Engineer: What surface does this minibinder cover on its target, a bacterial DUF1836 domain-containing protein?

Target sequence: MEELLDLKQRLEGQRPASWQELPDIALYMDQIISYMPRQLIHFDEGEALTSAMVNNYIKEGLVPRADGKRYGPIHLGYLTAVSALKKILSVRDTGILLAAGQARNKTPEELYTYFCAALDRALADTADTIDENATREDLPRLALDLALRSYANQLACARILDILQPPHSESPKKGKK

Starting binder: MKDPDISGFSVEQKRKYNLLMALYDGLKRKGAEGMPEDSKEELLKLMAEFGFSEEDVKYLLEQ

Folding the sequences together gives this model.
């Protein structure tokens, strides 16, 4: 099907700009919002980034505060990662994952480069599972298979994040979680 | 702007193109009157670098 070929080609070829390819001049809020759709694969318009969303990510500690009302590669990198991860993780779990990444990657460039490499592998692996010759009758099975792979991956990811930062059981030692 | 083939661009050219798009999309969203002067200055430099005429830029800024 042409639609499956298009899906496969987007998964194979569409990637965020590398760190060196990011706009390196400090930008205003509306300019970063306008740029961000170019960073990730989109099939619908319902996911447009808003200034309210960016301000909320900053308030939640997921994205650094602006530098004098300006935003640069560091903010674009975090916004790229948060925009992807928030589709599948809670605010809490996104925060845990980003904090763990920061502890392992000493600079925002290193963290972003690691994220882009991991995303590239994940998108390429998913593209490899797409049979562009599949028929309309195969679509329900393909969709279910992808949905259940996502469920299994999210389940494992959530457990690993709990191991990294156990949920607070600040009740006085008694009580089961 | 036409859909340029940037696959042959150097890293620096791709970076400048991404900056151009951020500024250009901002211009389309807010119009020229809503764009800070330093942003307009940078947009004009980049448009000239990528071969847009002054007439094209002037028309855009007046919309």
């Amino acid at each position: 099907m042409e639609e499956l070929l298009d899906l496969k080609q987007r998964l194979e070829g569409q990637r965020p700009a590398s760190w060196q390819e990011l706009p390196d001049i400090a930008l205003y809020m509306d300019q970063i919002i306008s740029y961000m759709p170019r960073q990730l694969i989109h099939f619908d318009e319902g996911e447009a980034l808003t200034s309210a969303m960016v301000n909320n990510y900053i308030k939640e500690g997921l994205v650094p505060r602006a530098d004098g009302k300006r935003y640069g590669p560091i903010h674009l990198g975090y916004l790229t990662a948060v925009s992807a991860l928030k589709k599948i993780l809670s605010v809490r779990d996104t925060g845990i994952l980003l904090a763990a990444g920061q502890a392992r990657n000493k600079t925002p460039e290193e963290l972003y480069t690691y994220f882009c490499a991991a995303l590239d592998r994940a998108l390429a692996d998913t593209a490899d599972t797409i049979d562009e010759n599949a028929t309309r009758e195969d679509l329900p099975r393909l969709a279910l298979d992808l949905a259940l792979r996502s469920y299994a991956n999210q389940l494992a990811c959530a457990r690993i994040l709990d191991i990294l930062q156990p949920p607070h059981s600040e009740s006085p030692k008694k009580g089961k979680k | 702007m036409k859909d340029p083939d940037i696959s042959g661009f150097s890293v620096e050219q791709k970076r400048k193109y991404n900056l151009l798009m951020a500024l250009y999309d901002g211009l389309k969203r807010k119009g020229a009157e809503g764009m800070p002067e330093d942003s307009k200055e940078e947009l004009l430099k980049l448009m000239a670098e990528f071969g847009f005429s002054e007439e094209d830029v002037k028309y855009l800024l007046e919309q």

Analyst: It covers a loop and the neighboring helices, where target Pro23, Ile25 and Tyr35 lie among charged residues such as Glu21, Asp24 and Arg38. The binder's first helix supplies most of the contacts. Every structure and outcome here reflects a computed view of the interface, with nothing measured in a lab. Each design is compared with the parent sequence, meaning the best one so far.

Engineer: In that first helix, Asn18 hydrogen-bonds to the target's Glu21 backbone and touches its Pro23 and Tyr35, while binder Ala22 also meets that tyrosine. What do serine in place of Asn18 and isoleucine in place of Ala22 do to affinity?

Analyst: Predicted affinity holds steady, so the parent sequence stays. Ile22 reaches target Leu27, Gln31, Ser34 and Tyr35, but Ser18 loses the backbone bond. A gain may be offsetting a loss.

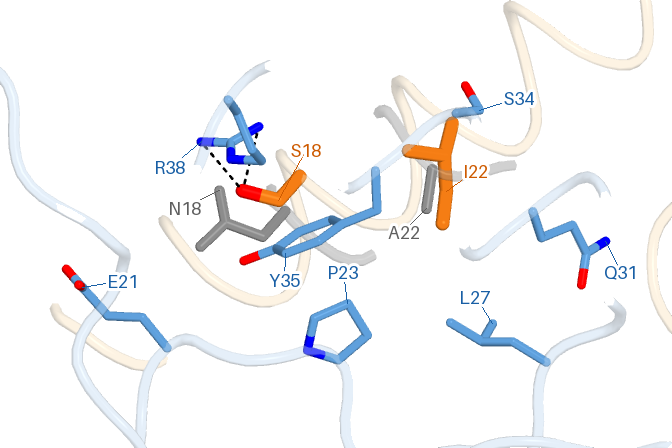
Serine in place of Asn18 and isoleucine in place of Ala22 near target Glu21, Gln31 and Tyr35, with old side chains gray, new ones orange and target residues blue. The close-ups each come from a single predicted structure, whose polar contacts are dashed; the text goes by what most predictions agree on, which may be fewer bonds.

Engineer: Binder Asp38, in the second helix, forms a salt bridge with target Arg70. Does glutamate in place of Asp38, with isoleucine in place of the hydrogen-bonding Asn18, compromise recognition?

Analyst: Yes, predicted recognition suffers badly, and no reliable bound arrangement emerges. Isoleucine's side chain cannot hydrogen-bond, which makes it the likelier cause, though neither substitution is isolated.

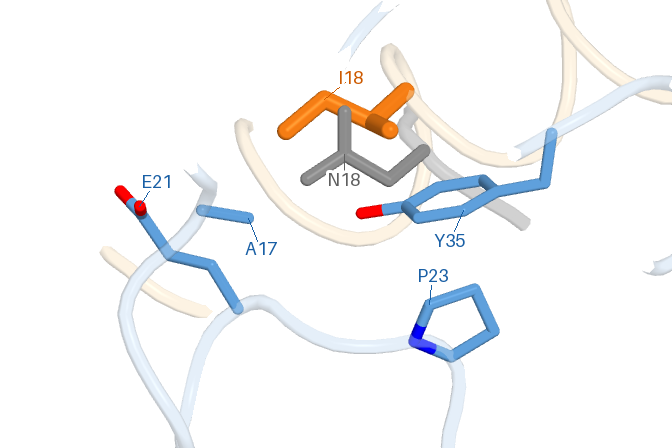
Isoleucine in place of Asn18, near target Glu21, Pro23 and Tyr35.

Engineer: Binder Leu19 rests against target Pro23 and Ile25. Does threonine in place of Leu19 make the binder stickier?

Analyst: Yes, it is predicted to be stickier, and this becomes the parent sequence. Thr19 keeps both contacts, and binder Leu23 now reaches target Ile25. A shorter side chain may let the helix settle against the loop.

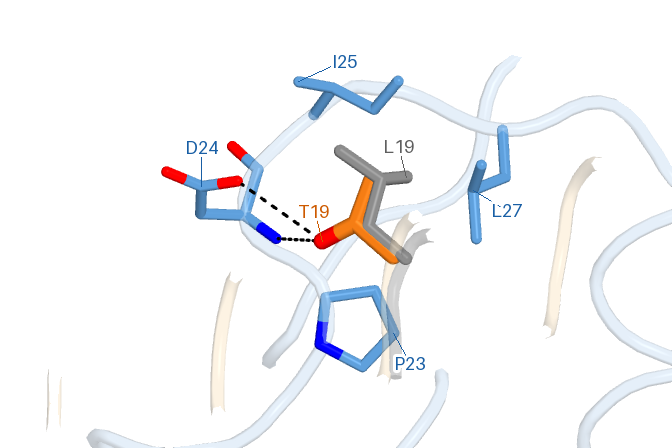
Threonine in place of Leu19, beside target Pro23 and Ile25.

Engineer: Binder Asn18 still bonds to the target's Glu21 backbone. What's glutamate in place of Asn18 likely to do to binding?

Analyst: Diminish it, by the prediction. Glu18 gains a hydrogen bond to target Tyr35 and a salt bridge to target Arg38, but loses the backbone bond. Asparagine's amide can donate a hydrogen bond where a carboxylate cannot, and that seems to matter more.

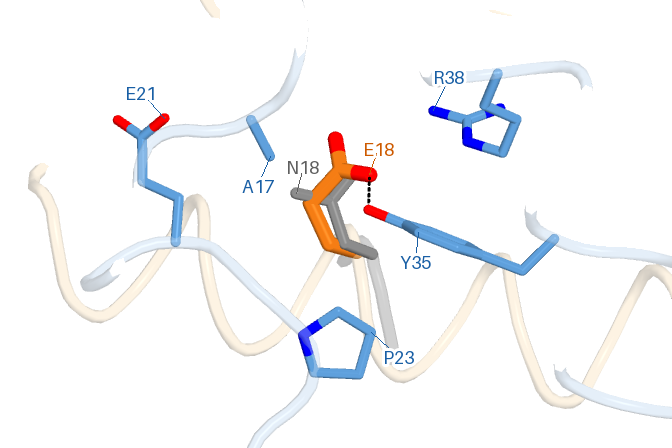
Glutamate in place of Asn18, among target Glu21, Tyr35 and Arg38.

Engineer: Binder Arg15 pairs with target Asp24 and bonds to the target's Gln20 backbone, while binder Asn18 and Ala22 touch target Tyr35. Proline in place of Arg15, histidine in place of Asn18 and glutamate in place of Ala22 would impair recognition. True?

Analyst: True, predicted recognition is severely impaired, with no dependable placement on the target. Proline may disrupt the helix as well as removing the salt bridge, but any of the three could contribute.

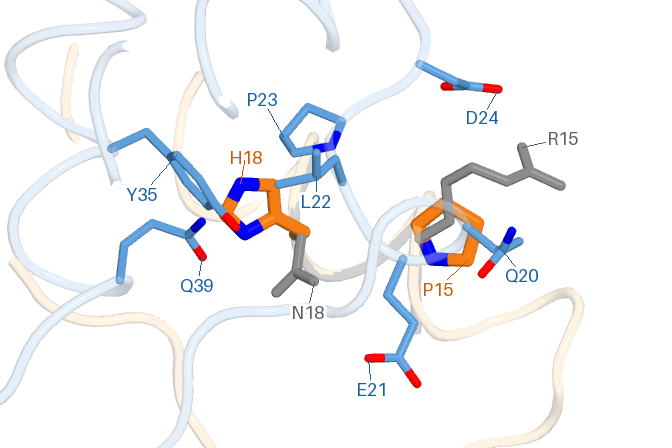
Proline in place of Arg15 and histidine in place of Asn18, overlaid on the parent sequence's pose near target Glu21, Asp24 and Tyr35.

Engineer: Binder Lys14 forms a salt bridge with target Glu21, and binder Thr19 and Glu42 both touch target Ile25. What do tyrosine in place of Lys14, methionine in place of Thr19 and isoleucine in place of Glu42 do to affinity?

Analyst: They lower predicted affinity. All three keep their neighbors, but the Glu21 bridge disappears, as do links from binder Asp3 to target Arg38 and binder Asp38 to target Tyr28. Lost charge pairing or methionine's length could be responsible.

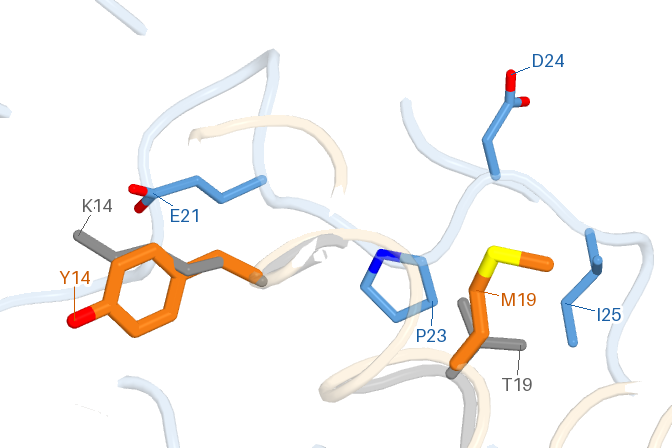
Tyrosine in place of Lys14 and methionine in place of Thr19, by target Glu21, Pro23 and Ile25.

Engineer: Binder Val11 touches target Gln20, Arg15 pairs with target Asp24, and the binder's loop residue Pro36 lies against target Tyr28. Do asparagine in place of Val11, glutamate in place of Arg15 and valine in place of Pro36 compromise recognition?

Analyst: Yes, modelled recognition falls sharply, leaving no trustworthy complex. Repulsion between Glu15 and the target's acidic Glu21 and Asp24 is plausible, although the other substitutions may share the blame.

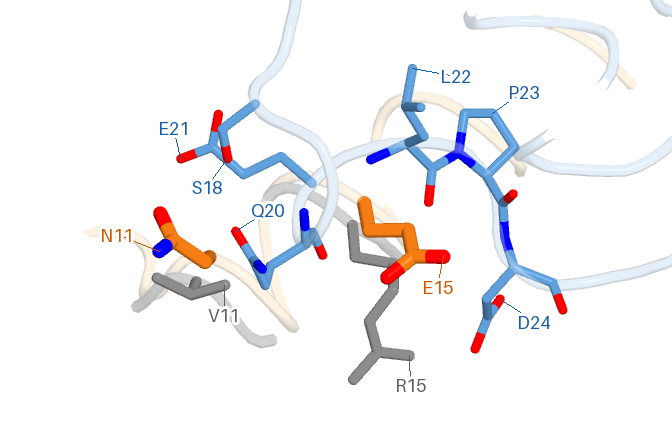
Asparagine in place of Val11 and glutamate in place of Arg15, overlaid on the parent sequence's pose near target Gln20, Glu21 and Asp24.

Engineer: Binder Gly26 only grazes target Asp30 and Ser34. Does alanine in place of Gly26 make the binder stickier?

Analyst: Yes, stickier as modelled, and it joins the parent sequence. Ala26 sits against target Gln31, though binder Leu23 leaves target Ile25 and binder Lys30 eases off target Asp30. The added methyl probably fills a small gap and steadies the helix.

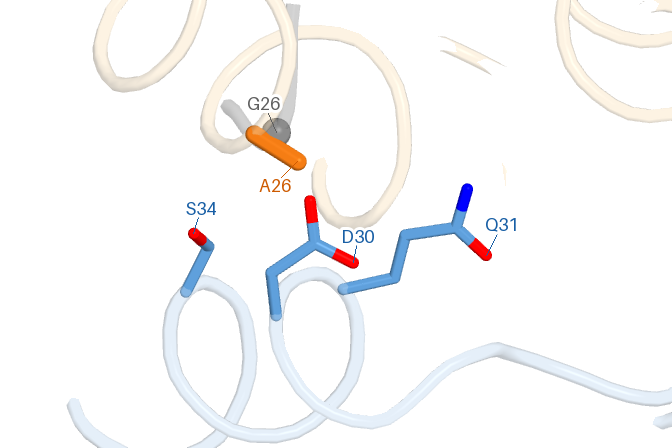
Alanine in place of Gly26, facing target Asp30, Gln31 and Ser34.

Engineer: Binder Met21, Leu23 and Pro36 touch target Arg38, Gln31 and Tyr28, respectively. What are tryptophan in place of Met21, tyrosine in place of Leu23 and serine in place of Pro36 likely to do to binding?

Analyst: They are expected to diminish it greatly, and the binder's position becomes uncertain. The large rings may crowd the interface, or serine may loosen the loop.

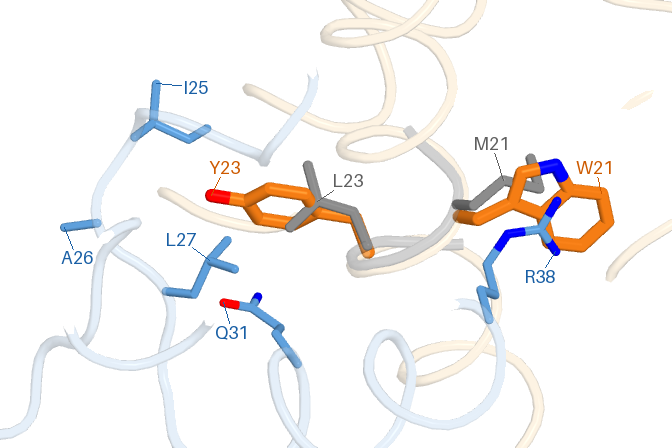
Tryptophan in place of Met21 and tyrosine in place of Leu23, near target Ile25, Gln31 and Arg38.

Engineer: Binder Ile6 has no lasting target contact, Thr19 touches target Pro23 and Ile25, and Lys30 brushes target Asp30. Proline in place of Ile6, isoleucine in place of Thr19 and asparagine in place of Lys30 would impair recognition. True?

Analyst: Not true; predicted recognition stays steady, and the parent sequence stands. Ile19 keeps the same partners, perhaps because it branches like threonine. Asn30 hydrogen-bonds to target Asp30, while binder Asp3 loses its bridge to target Arg38.

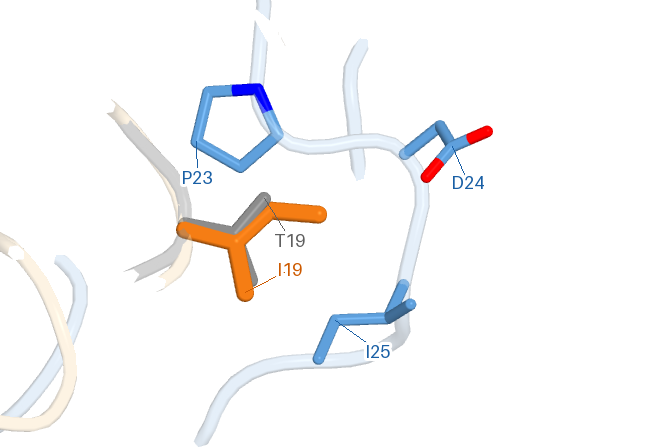
Isoleucine in place of Thr19, beside target Pro23 and Ile25.

Engineer: Binder Arg29, late in the first helix, hydrogen-bonds to target Ser34. What does asparagine in place of Arg29 do to affinity?

Analyst: Nothing meaningful in the prediction, so it isn't kept. Asn29 bonds to the same serine, suggesting that positive charge is unnecessary here.

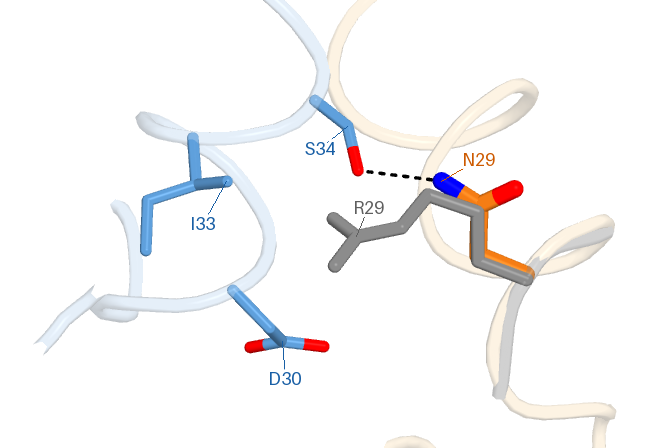
Asparagine in place of Arg29, near target Asp30, Ile33 and Ser34.

Engineer: Binder Asp3, in the opening loop, and Asp25 both form salt bridges with target Arg38, while Asp56 in the binder's third helix has no steady target partner. Do glutamate in place of Asp3, tyrosine in place of Asp25 and glutamate in place of Asp56 compromise recognition?

Analyst: No, predicted recognition improves, and all three enter the parent sequence. Glu3 keeps its bridge, Tyr25 only skims target Ser34, and the binder's Ala26 backbone gains a hydrogen bond to that serine. The helix may sit better, but no single substitution can take credit.

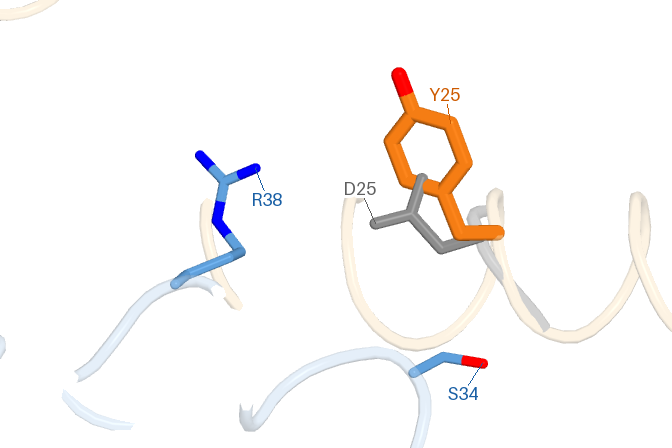
Tyrosine in place of Asp25, by target Ser34 and Arg38.

Engineer: Binder Arg15 still pairs with target Asp24, and Thr19 meets target Pro23 and Ile25. Do tyrosine in place of Arg15 and methionine in place of Thr19 make the binder stickier?

Analyst: No, it is predicted to be far less sticky. Met19 keeps both contacts, and Tyr15 touches target Glu21 and Asp24 without a salt bridge. The missing charge is a likely cause, though methionine may contribute.

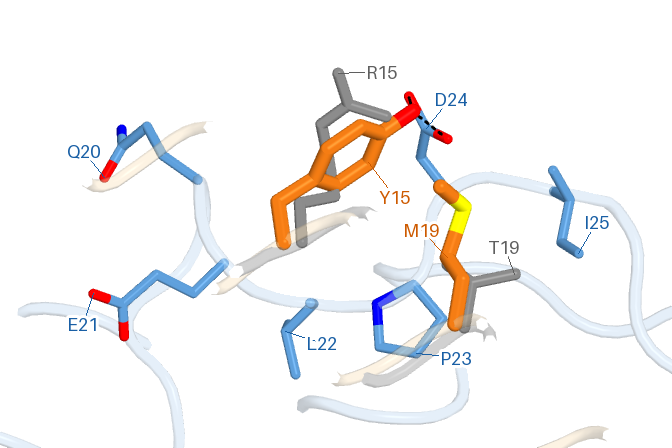
Tyrosine in place of Arg15 and methionine in place of Thr19, along target Glu21, Asp24 and Ile25.

Engineer: Binder Leu27 makes no stable target contact, and Glu42 in the second helix leans on target Ile25. What are valine in place of Leu27 and isoleucine in place of Glu42 likely to do to binding?

Analyst: They are expected to enhance it, and both join the parent sequence. Ile42 gives target Ile25 a hydrophobic partner, though binder Asp38 loses its bond to target Tyr28. That nonpolar match may help, but Ile42 also appears in an earlier, poorer design, and Val27 could matter.

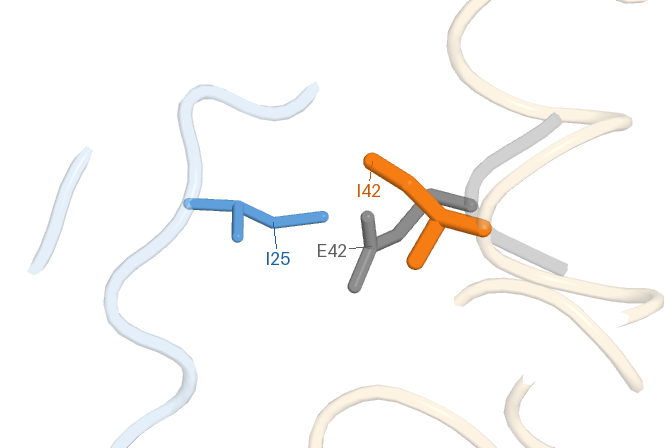
Isoleucine in place of Glu42, beside target Ile25.

Engineer: Binder Thr19 now touches only target Ile25. Restoring leucine in place of Thr19 would impair recognition. True?

Analyst: True, computed recognition is impaired. Leu19 touches target Pro23 as well, and binder Arg29 reaches target Ile33, so the contacts don't explain the decline. It does agree with the earlier preference for threonine.

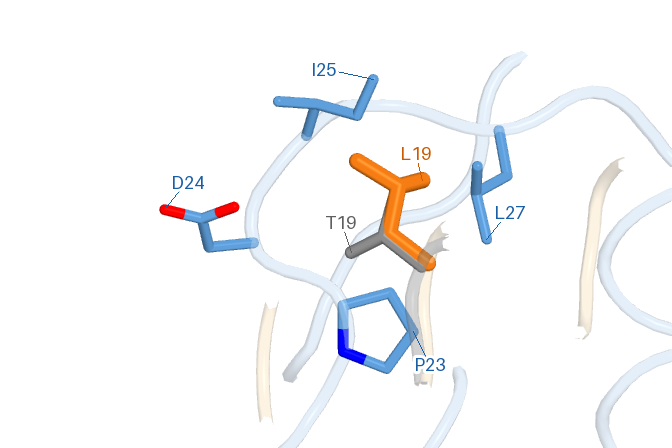
Leucine in place of Thr19, near target Pro23 and Ile25.

Engineer: Binder Arg29 now hydrogen-bonds to the target's Ser34 and its Asp30 backbone. What does glutamate in place of Arg29 do to affinity?

Analyst: Predicted affinity is about level, and the parent sequence stays. Glu29 holds no lasting target contact, so those bonds seem dispensable, or a new one from the binder's Ala22 backbone to target Ser34 compensates.

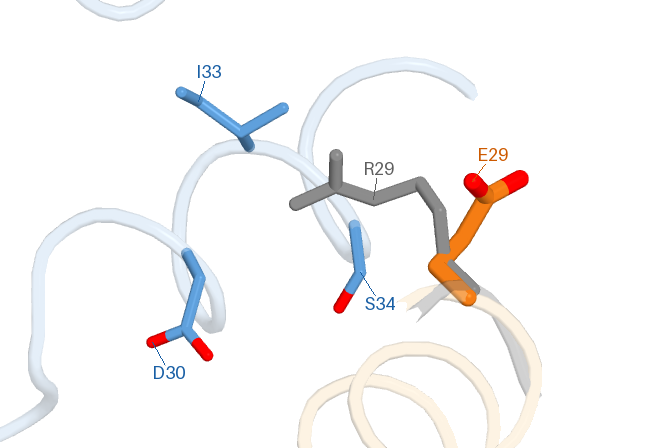
Glutamate in place of Arg29, with target Asp30, Ile33 and Ser34.

Engineer: Binder Ala22 nestles against target Tyr35. Does aspartate in place of Ala22 compromise recognition?

Analyst: Yes, predicted recognition drops steeply, with no convincing bound structure. Since isoleucine is tolerated here alongside Ser18, burying a charge is a likelier problem than size.

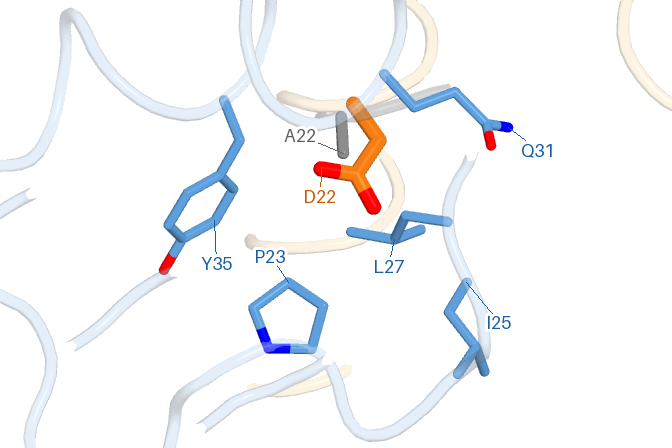
Aspartate in place of Ala22, among target Ile25, Leu27 and Tyr35.

Engineer: Which design is best overall?

Analyst: The one carrying Glu3, Thr19, Tyr25, Ala26, Val27, Ile42 and Glu56. Its predicted binding is far better than the starting binder's, and its interface is modelled with confidence.

Final sequence: MKEPDISGFSVEQKRKYNTLMALYYAVKRKGAEGMPEDSKEILLKLMAEFGFSEEEVKYLLEQ

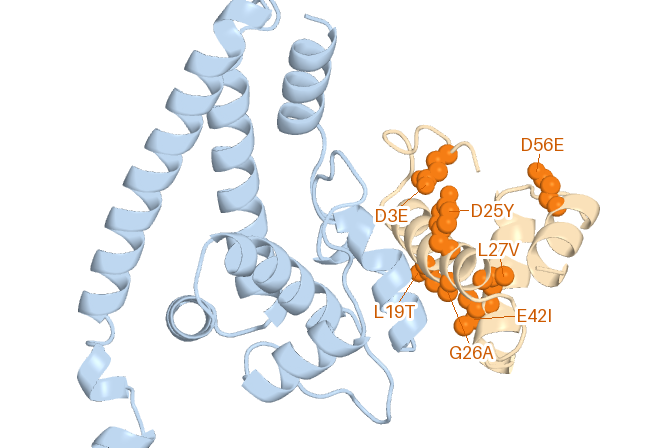
The whole final complex, with the target pale blue, the binder pale orange and side chains that differ from the start as orange spheres.

Engineer: So what does this target want from a binder?

Analyst: The predictions favor a helix offering positive Lys14 and Arg15 to target Glu21 and Asp24, though that evidence comes from combined substitutions, and the Asn18 amide to the target's Glu21 backbone. Single substitutions support compact, uncharged residues further along: Thr19 against target Ile25, Ala22 against target Tyr35 and Ala26 against target Gln31. Hydrophobic Ile42 beside target Ile25 and acidic Glu3 beside target Arg38 are favored only as parts of groups, while binder position 29 is tolerant.

On the binder, the predictions argue against acids at 18 or 22 and leucine at 19. Less certainly, they also disfavor replacing Arg15, putting methionine at 19, and combining bulky rings at 21 and 23 with the loss of Pro36.